This antibody Fv, a heavy and a light variable domain, is aimed at the DUF3024 domain-containing protein from Rhodonellum. The site is a chemical patchwork. Trp79, Tyr110, Ile61 and Cys112 offer greasy surface, while charges of both signs surround them: Arg81 and Lys22 on one side of the ledger, Glu47, Asp92, Asp107 and Asp108 on the other. A binder has to cover the first group without leaving the second unanswered. The starting design uses both chains, with light-chain Glu50 paired to Arg81 and heavy-chain Arg53 paired to Glu47. All structures here are models, and every change in binding is a computed prediction, not a measurement. Residues are numbered sequentially along each chain.

Target: MEFNPFHLREIQSILNPWLEEKRPPVELREEMDLQCTIKDQNIVLEEISPSFRSPTIKLTIPLAKITFVNAKNEWKIYWMRASGKWELYKPDKKISTLEEILKEISDDPYGCFFG

Starting heavy and light chains: VH: QVQLVESGGGVVQPGRSLRLSCAASGFTLLLSGMHWVRQAPGKGLEWVALIRRFEGEKYYSDSVKGRFTISRDNSKNTLYLQLKSLRPDDTAVYYCVGKPNPRAPNGLDHWGQGTLVTVSS VL: DIQMTQSPSSLSASIGDRVTITCRASRHTIPILNWYQHKPGRAPKLLIYENDTLHAGVPSRFSGSGSGTDFTFTISSLQPEDFATYYCQQFEYGFTAFGGGTKVDIK

Computed backbone of the complex, before any changes:
Amino acid sequence: MEFNPFHLREIQSILNPWLEEKRPPVELREEMDLQCTIKDQNIVLEEISPSFRSPTIKLTIPLAKITFVNAKNEWKIYWMRASGKWELYKPDKKISTLEEILKEISDDPYGCFFG
Amino acid sequence: QVQLVESGGGVVQPGRSLRLSCAASGFTLLLSGMHWVRQAPGKGLEWVALIRRFEGEKYYSDSVKGRFTISRDNSKNTLYLQLKSLRPDDTAVYYCVGKPNPRAPNGLDHWGQGTLVTVSS
Amino acid sequence: DIQMTQSPSSLSASIGDRVTITCRASRHTIPILNWYQHKPGRAPKLLIYENDTLHAGVPSRFSGSGSGTDFTFTISSLQPEDFATYYCQQFEYGFTAFGGGTKVDIK
């Protein structure tokens, strides 16, 4: 299931400015960049960086997943475990809106997203 | 291979200043959160400071806040710790610590050899 | 600031013994807890991260478990090279907290 076009535009109006602020300066983007991919009501934040073992190869590393749950009309946040599995992010505080979620990911108080 | 090499330690009198350096090789400092961790003689590990990847937000333990400054020079791939208003209880081995691989563990997995700072009259 | 209370502060054990070390956080947090081994004259070495994941090259006799505020580190069969001081460590709000350490002496 995909976001409808109206909701997608609303999401992008919040997400795109936030992502642009988080991205490194243009001259450093060959060493490290950030992107968001939207699919199946998931927003996935990813890091793009050269492979440690083969620097001419770029790796895409998932950092955070933000999922909209239609049945509950609410967002869920996941972080990427070393196992390669998404784990639900449940800090001891209330985080409800997409704006609040993006701020939480930026702040990264536990090192879950950016280490 | 990843290497972190600290330098700049030495013996200084109370109230004086030192600057510690940590030369990094095998990775780009911008890609890693970088820490300083110290161990006083006969004591446990004590975290000192962090500079985050990207924006470079800085965090300090209460014991050094206002006296120490963490910084980096990305063009030299070098981390610094400026130690001001040194006290005898700042005597410790100071370690430079990083996480150079983005898919690396959330733990502190790369440590330098340490540099000794001795603060005494 | 979060505080990590580690126990015991020291222990002595025989080769082949099971050794257990505990760490308690002063408040509930996201359960990202790490364990380090520190030998005299060497830099600390990461053993376990994210509560229970072995770092590369770490022998399988080391393990970690726990959640919430209570965490356990185990050496299933103590070896001569395991004499060291062990530390737990956690992040919160950019702040990093180490436990007080546990010195393990081999008989």

## Trial 1: light-chain p.Glu50Met

Light-chain Glu50, in CDR-L2, lies against target Trp79, Arg81 and Ala82. Its side chain forms a salt bridge with Arg81 and a hydrogen bond to the backbone of Ala82, and its own backbone also hydrogen-bonds to Arg81. The replacement is methionine.

The trial ranks worse in the predictions, and the starting design remains the incumbent. Met50 still covers Trp79 and Arg81 and keeps the backbone hydrogen bond, but the salt bridge and the side-chain hydrogen bond are gone. The likely reason is that methionine has no charge to offer Arg81.

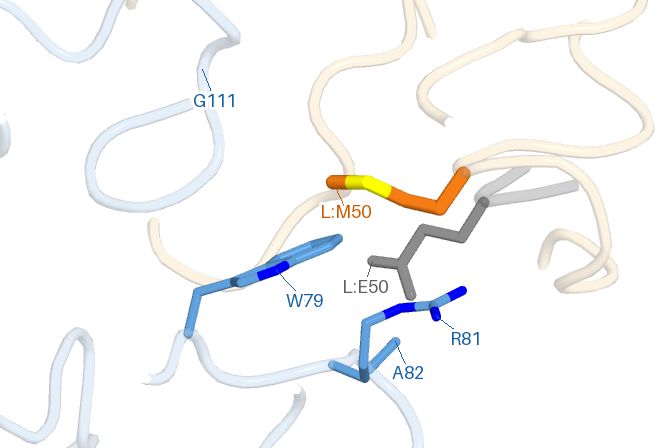
Light-chain p.Glu50Met beside target Trp79, Arg81, Ala82 and Gly111, with the old side chain in gray, the new one in orange and the target's residues in blue. In every panel, a dashed line is a polar contact in that particular model; the text counts only contacts that most of the models share.

## Trial 2: light-chain p.Gly94Asn

Light-chain Gly94 sits in CDR-L3 and has no lasting contact with the target. The replacement, asparagine, adds a polar side chain.

Predicted binding is improved, and the design with Asn94 becomes the incumbent. Asn94 itself meets Asp107 and Pro109 only lightly. The clearer gains are in the heavy chain, where Thr28 reaches Leu28 and Glu31, and Leu30 reaches Pro25; heavy-chain Pro102 loses Ile61. These contacts do not show how the replacement brings about the gain.

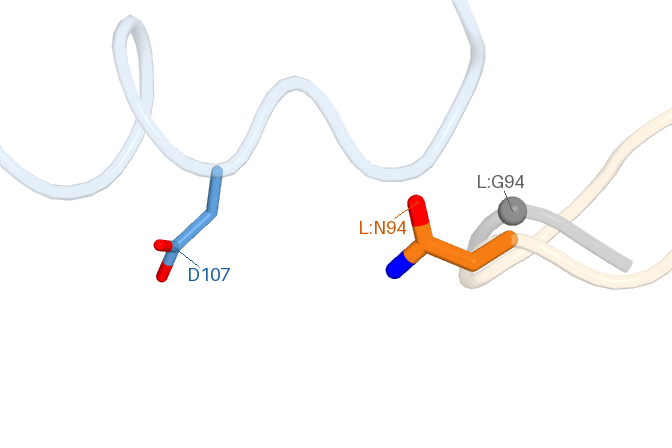
Light-chain p.Gly94Asn beside target Asp107.

## Trial 3: heavy-chain p.Arg103Asn

Heavy-chain Arg103, in CDR-H3, rests against target Ile61. Asparagine is shorter and uncharged.

The replacement is predicted to destabilize the complex, so Arg103 stays in the incumbent. Asn103 still touches Ile61, but three light-chain contacts disappear: Thr29 with Tyr110, Ile30 with Cys112, and Phe91 with Gly111. The loss may reflect the missing length or charge of arginine; this trial cannot separate the two.

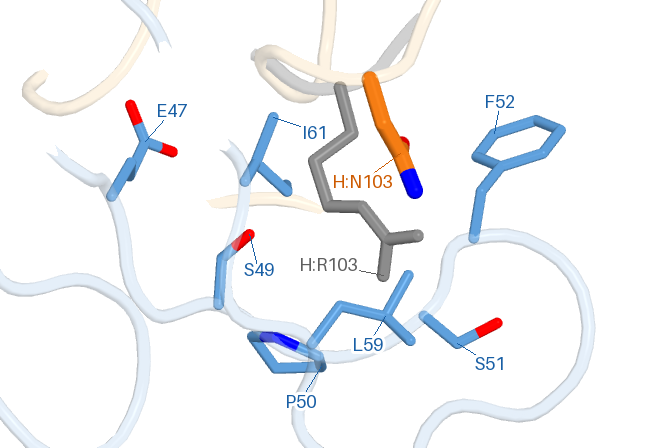
Heavy-chain p.Arg103Asn beside target Glu47, Ser49, Pro50, Ser51, Phe52, Leu59 and Ile61.

## Trial 4: heavy-chain p.Arg52Lys

Heavy-chain Arg52, in CDR-H2, lies along target Asp107, and its side chain hydrogen-bonds to the backbone of Ser106 and Asp107. Lysine keeps the positive charge on a slimmer side chain.

The modelled interface improves, and Lys52 joins Asn94 in the incumbent. The side chain now hydrogen-bonds to the backbone of Asp107 and Asp108, and light-chain Asn94 settles against Pro109 with a backbone-to-backbone hydrogen bond. Heavy-chain Leu30 gives up Leu28. Lysine probably suits this spot because it keeps a positive charge beside two acidic residues.

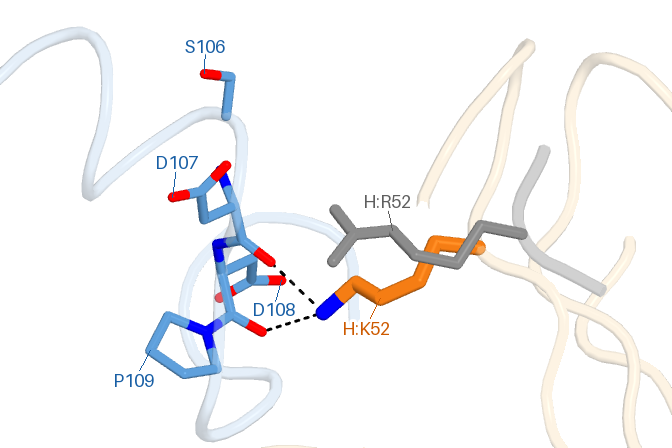
Heavy-chain p.Arg52Lys beside target Ser106, Asp107, Asp108 and Pro109.

## Trial 5: light-chain p.Glu92Ala

Light-chain Glu92, in CDR-L3, lies against target Tyr110. Alanine removes its charge and most of its side chain.

Predicted binding is essentially unchanged, and the incumbent keeps Glu92. Ala92 still meets Tyr110. Nearby, light-chain Tyr93 trades Pro109 for contact and a hydrogen bond with Asp92, while Thr29 loses its own hydrogen bond to Asp92. The carboxylate probably matters little because it has no polar partner on the target.

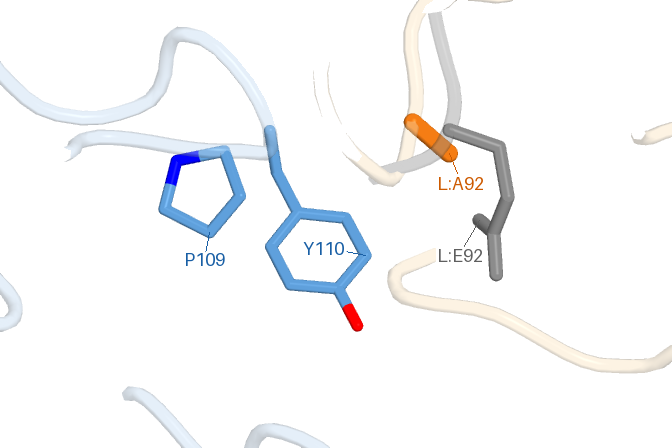
Light-chain p.Glu92Ala beside target Pro109 and Tyr110.

## Trial 6: light-chain p.Arg27Lys

Light-chain Arg27, in CDR-L1, forms a salt bridge with target Asp92. Lysine carries the same charge.

The replacement ranks level with the incumbent, which therefore stands. Lys27 keeps the salt bridge, and the only recorded loss is light-chain Phe91's contact with Pro109. With the charge pairing preserved, the trial leaves open how much that pairing is worth.

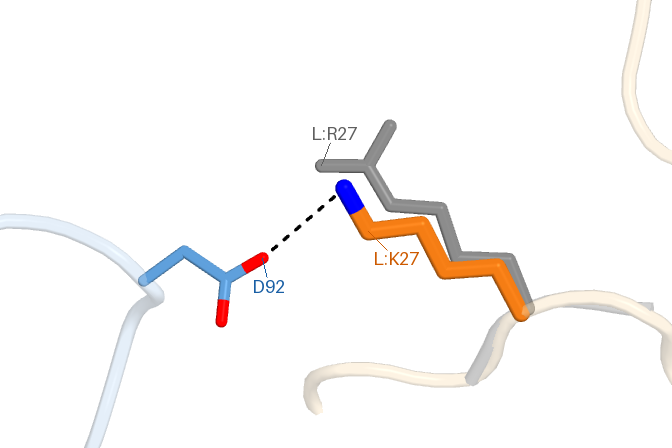
Light-chain p.Arg27Lys beside target Asp92.

## Trial 7: heavy-chain p.Ala104Thr

Heavy-chain Ala104, in CDR-H3, makes no lasting contact with the target. Threonine is slightly larger and adds a hydroxyl.

No real change in binding is predicted, and Ala104 remains in the incumbent. Thr104 finds no steady partner either. Elsewhere, heavy-chain Arg53 gains a hydrogen bond to the backbone of Phe114 and light-chain Phe91 loses Pro109. The likeliest reading is that the new side chain is too far from useful target surface to matter.

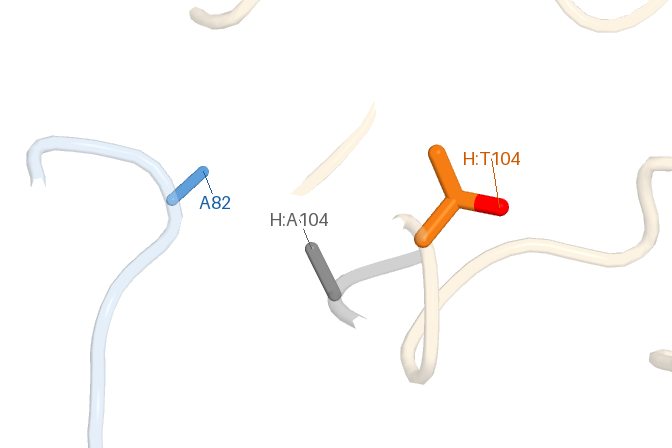
Heavy-chain p.Ala104Thr beside target Ala82.

## Trial 8: light-chain p.Arg27Gln

This trial returns to light-chain Arg27 and its salt bridge with target Asp92. Glutamine is polar but uncharged.

Again the predicted binding holds level, and the incumbent is kept. Gln27 has no steady contact with the target, so the salt bridge is lost without a visible penalty. Together with the lysine trial, this suggests that the pairing with Asp92 adds little, perhaps because it is exposed to water.

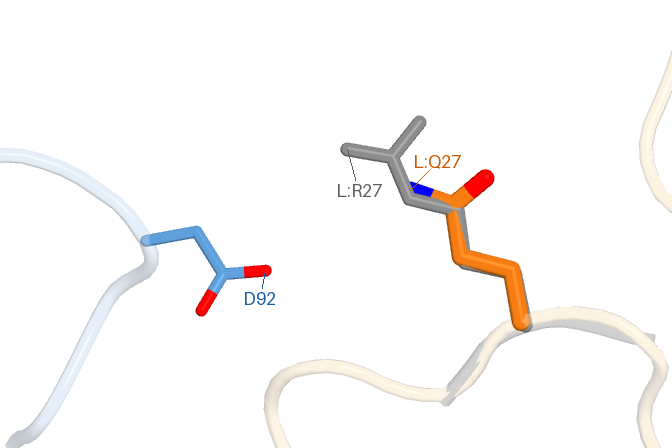
Light-chain p.Arg27Gln beside target Asp92.

## Trial 9: heavy-chain p.Lys52Tyr

In the incumbent, the side chain of heavy-chain Lys52 hydrogen-bonds to the backbone of target Asp107 and Asp108. Tyrosine swaps the charge for an aromatic ring.

The complex is predicted to be strongly destabilized, and Lys52 stays. Tyr52 only grazes the two aspartates and makes neither hydrogen bond. Light-chain Thr29 also loses Pro91, Asp92 and Tyr110, although heavy-chain Leu30 regains Leu28. A neutral ring is probably a poor answer to this acidic stretch.

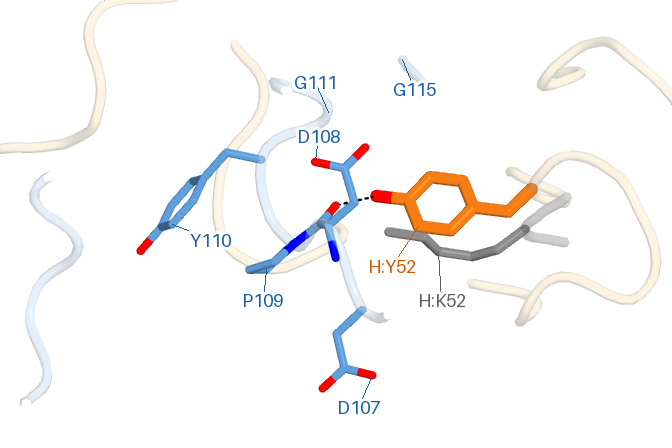
Heavy-chain p.Lys52Tyr beside target Asp107, Asp108, Pro109, Tyr110, Gly111 and Gly115.

## Trial 10: heavy-chain p.Arg103Lys

Heavy-chain Arg103 still rests against target Ile61. Here the replacement is lysine, which is also long and positively charged.

The design is predicted to bind about as well as the incumbent, which is retained. Lys103 keeps the contact with Ile61. Set beside the weaker asparagine, this fits a need for length, positive charge or both.

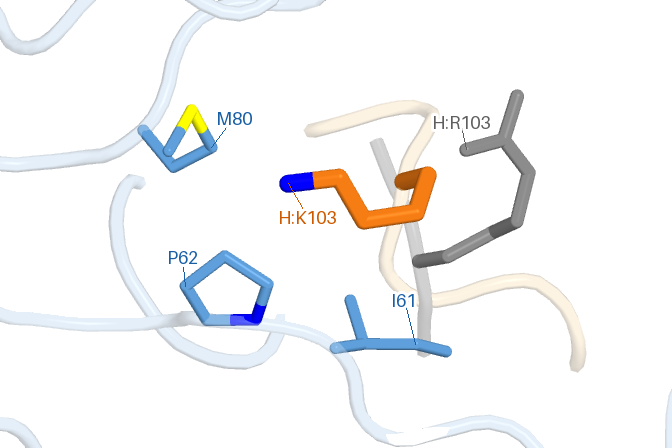
Heavy-chain p.Arg103Lys beside target Ile61, Pro62 and Met80.

## Trial 11: heavy-chain p.Asn106Glu

Heavy-chain Asn106, in CDR-H3, has only light contact with target Trp79, Gly111 and Gly115. Glutamate adds a negative charge.

Predicted binding stays about the same, and so does the incumbent. Glu106 lies against target Phe52 and forms a salt bridge with target Arg53. In exchange, heavy-chain Lys99 loses its contacts with Gly115, and heavy-chain Glu57 comes close to the like-charged Asp107. Gains and losses may roughly cancel.

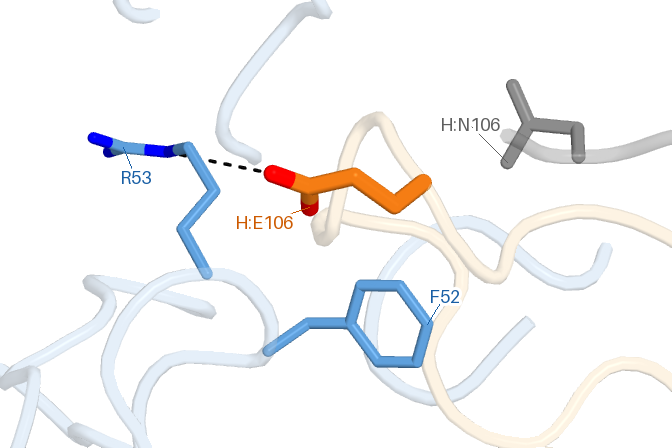
Heavy-chain p.Asn106Glu beside target Phe52 and Arg53, with the old binder laid onto the new pose.

## Trial 12: light-chain p.Asn94Ser

In the incumbent, light-chain Asn94 rests against target Pro109 and shares a backbone-to-backbone hydrogen bond with it. Serine is smaller but still polar.

This trial ranks far worse in the predictions, and Asn94 is kept. Ser94 retains the backbone hydrogen bond but not the side-chain contact. Heavy-chain Lys52 also loses its hydrogen bond to Asp108, and heavy-chain Glu57 nears Asp107. Serine may simply be too small to cover Pro109, though that alone hardly accounts for so large a drop.

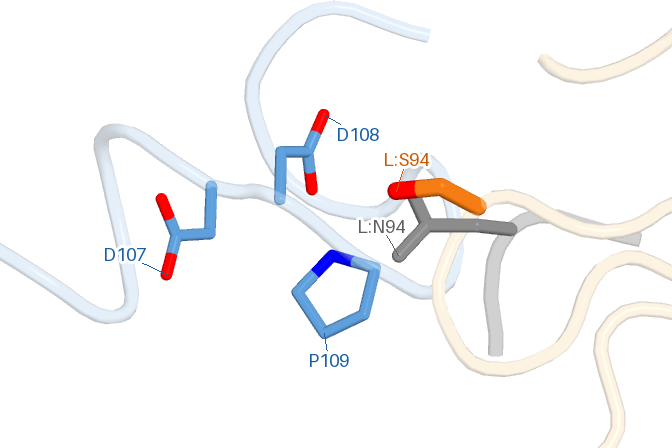
Light-chain p.Asn94Ser beside target Asp107, Asp108 and Pro109.

## Trial 13: light-chain p.Glu50Trp

Light-chain Glu50 is tested again, still in its salt bridge with target Arg81, hydrogen-bonded to the backbone of Ala82 and lying against Trp79. Tryptophan offers a large aromatic surface instead.

The modelled interface deteriorates sharply, and Glu50 remains. Trp50 covers Trp79, Arg81 and Ala82, and light-chain Asp52 picks up a salt bridge with Arg81. Even so, heavy-chain Lys52 and Lys99 each lose a hydrogen bond. As with methionine, added greasy surface does not seem to replace the carboxylate.

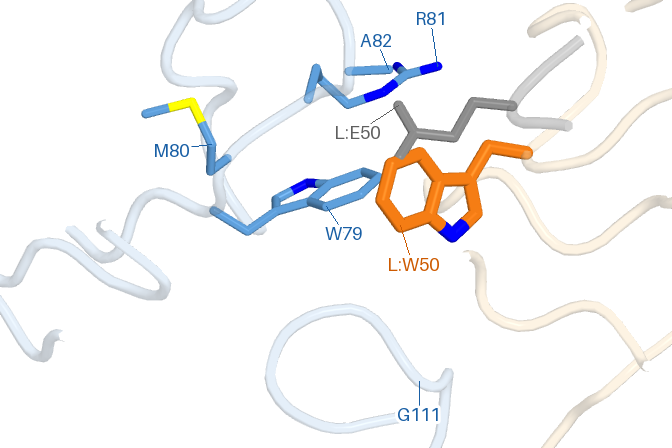
Light-chain p.Glu50Trp beside target Trp79, Met80, Arg81, Ala82 and Gly111.

## Trial 14: light-chain p.Tyr93Phe

Light-chain Tyr93, in CDR-L3, lies against target Pro109 and Tyr110 and shares a backbone-to-backbone hydrogen bond with Pro109. Phenylalanine differs only by lacking the hydroxyl.

Predicted binding is unchanged, and the incumbent keeps Tyr93. Phe93 makes the same contacts, which suggests that the ring and backbone do the work here and the hydroxyl is dispensable.

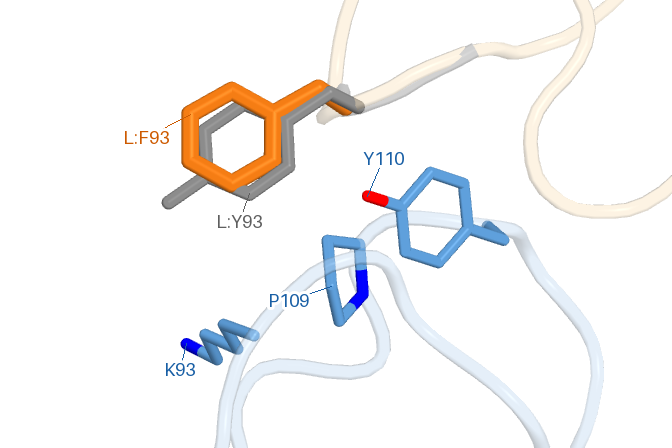
Light-chain p.Tyr93Phe beside target Lys93, Pro109 and Tyr110.

## The final design

The best design carries two replacements, light-chain p.Gly94Asn and heavy-chain p.Arg52Lys, and is predicted to bind far better than the starting design.

Final heavy and light chains: VH: QVQLVESGGGVVQPGRSLRLSCAASGFTLLLSGMHWVRQAPGKGLEWVALIKRFEGEKYYSDSVKGRFTISRDNSKNTLYLQLKSLRPDDTAVYYCVGKPNPRAPNGLDHWGQGTLVTVSS VL: DIQMTQSPSSLSASIGDRVTITCRASRHTIPILNWYQHKPGRAPKLLIYENDTLHAGVPSRFSGSGSGTDFTFTISSLQPEDFATYYCQQFEYNFTAFGGGTKVDIK

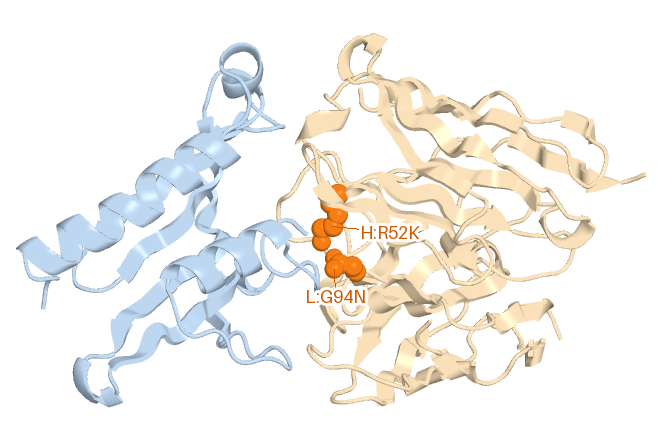
The whole final complex, with the target in pale blue, the binder in pale orange and the side chains that differ from the start as orange spheres.

## What this target wants from a binder

The predictions favor a binder that answers the target's charges while covering its greasy surface. At light-chain 50 they favor an acid facing Arg81; methionine and tryptophan both keep much of the surface contact and still rank worse. At heavy-chain 52 they favor a positive side chain beside Asp107 and Asp108, with lysine ahead of arginine and tyrosine far behind. Heavy-chain 103, against Ile61, accepts arginine or lysine but not the short, neutral asparagine.

Light-chain 94, near Pro109, favors asparagine over both glycine and serine, though the contacts only partly explain why. At light-chain 93 an aromatic ring against Pro109 and Tyr110 is enough, with or without its hydroxyl. Light-chain 27 and 92 and heavy-chain 104 and 106 tolerate the replacements tried, so they look like places to adjust other properties rather than to seek affinity. What the predictions advise against is giving up a well-placed charge for bulk or greasy surface.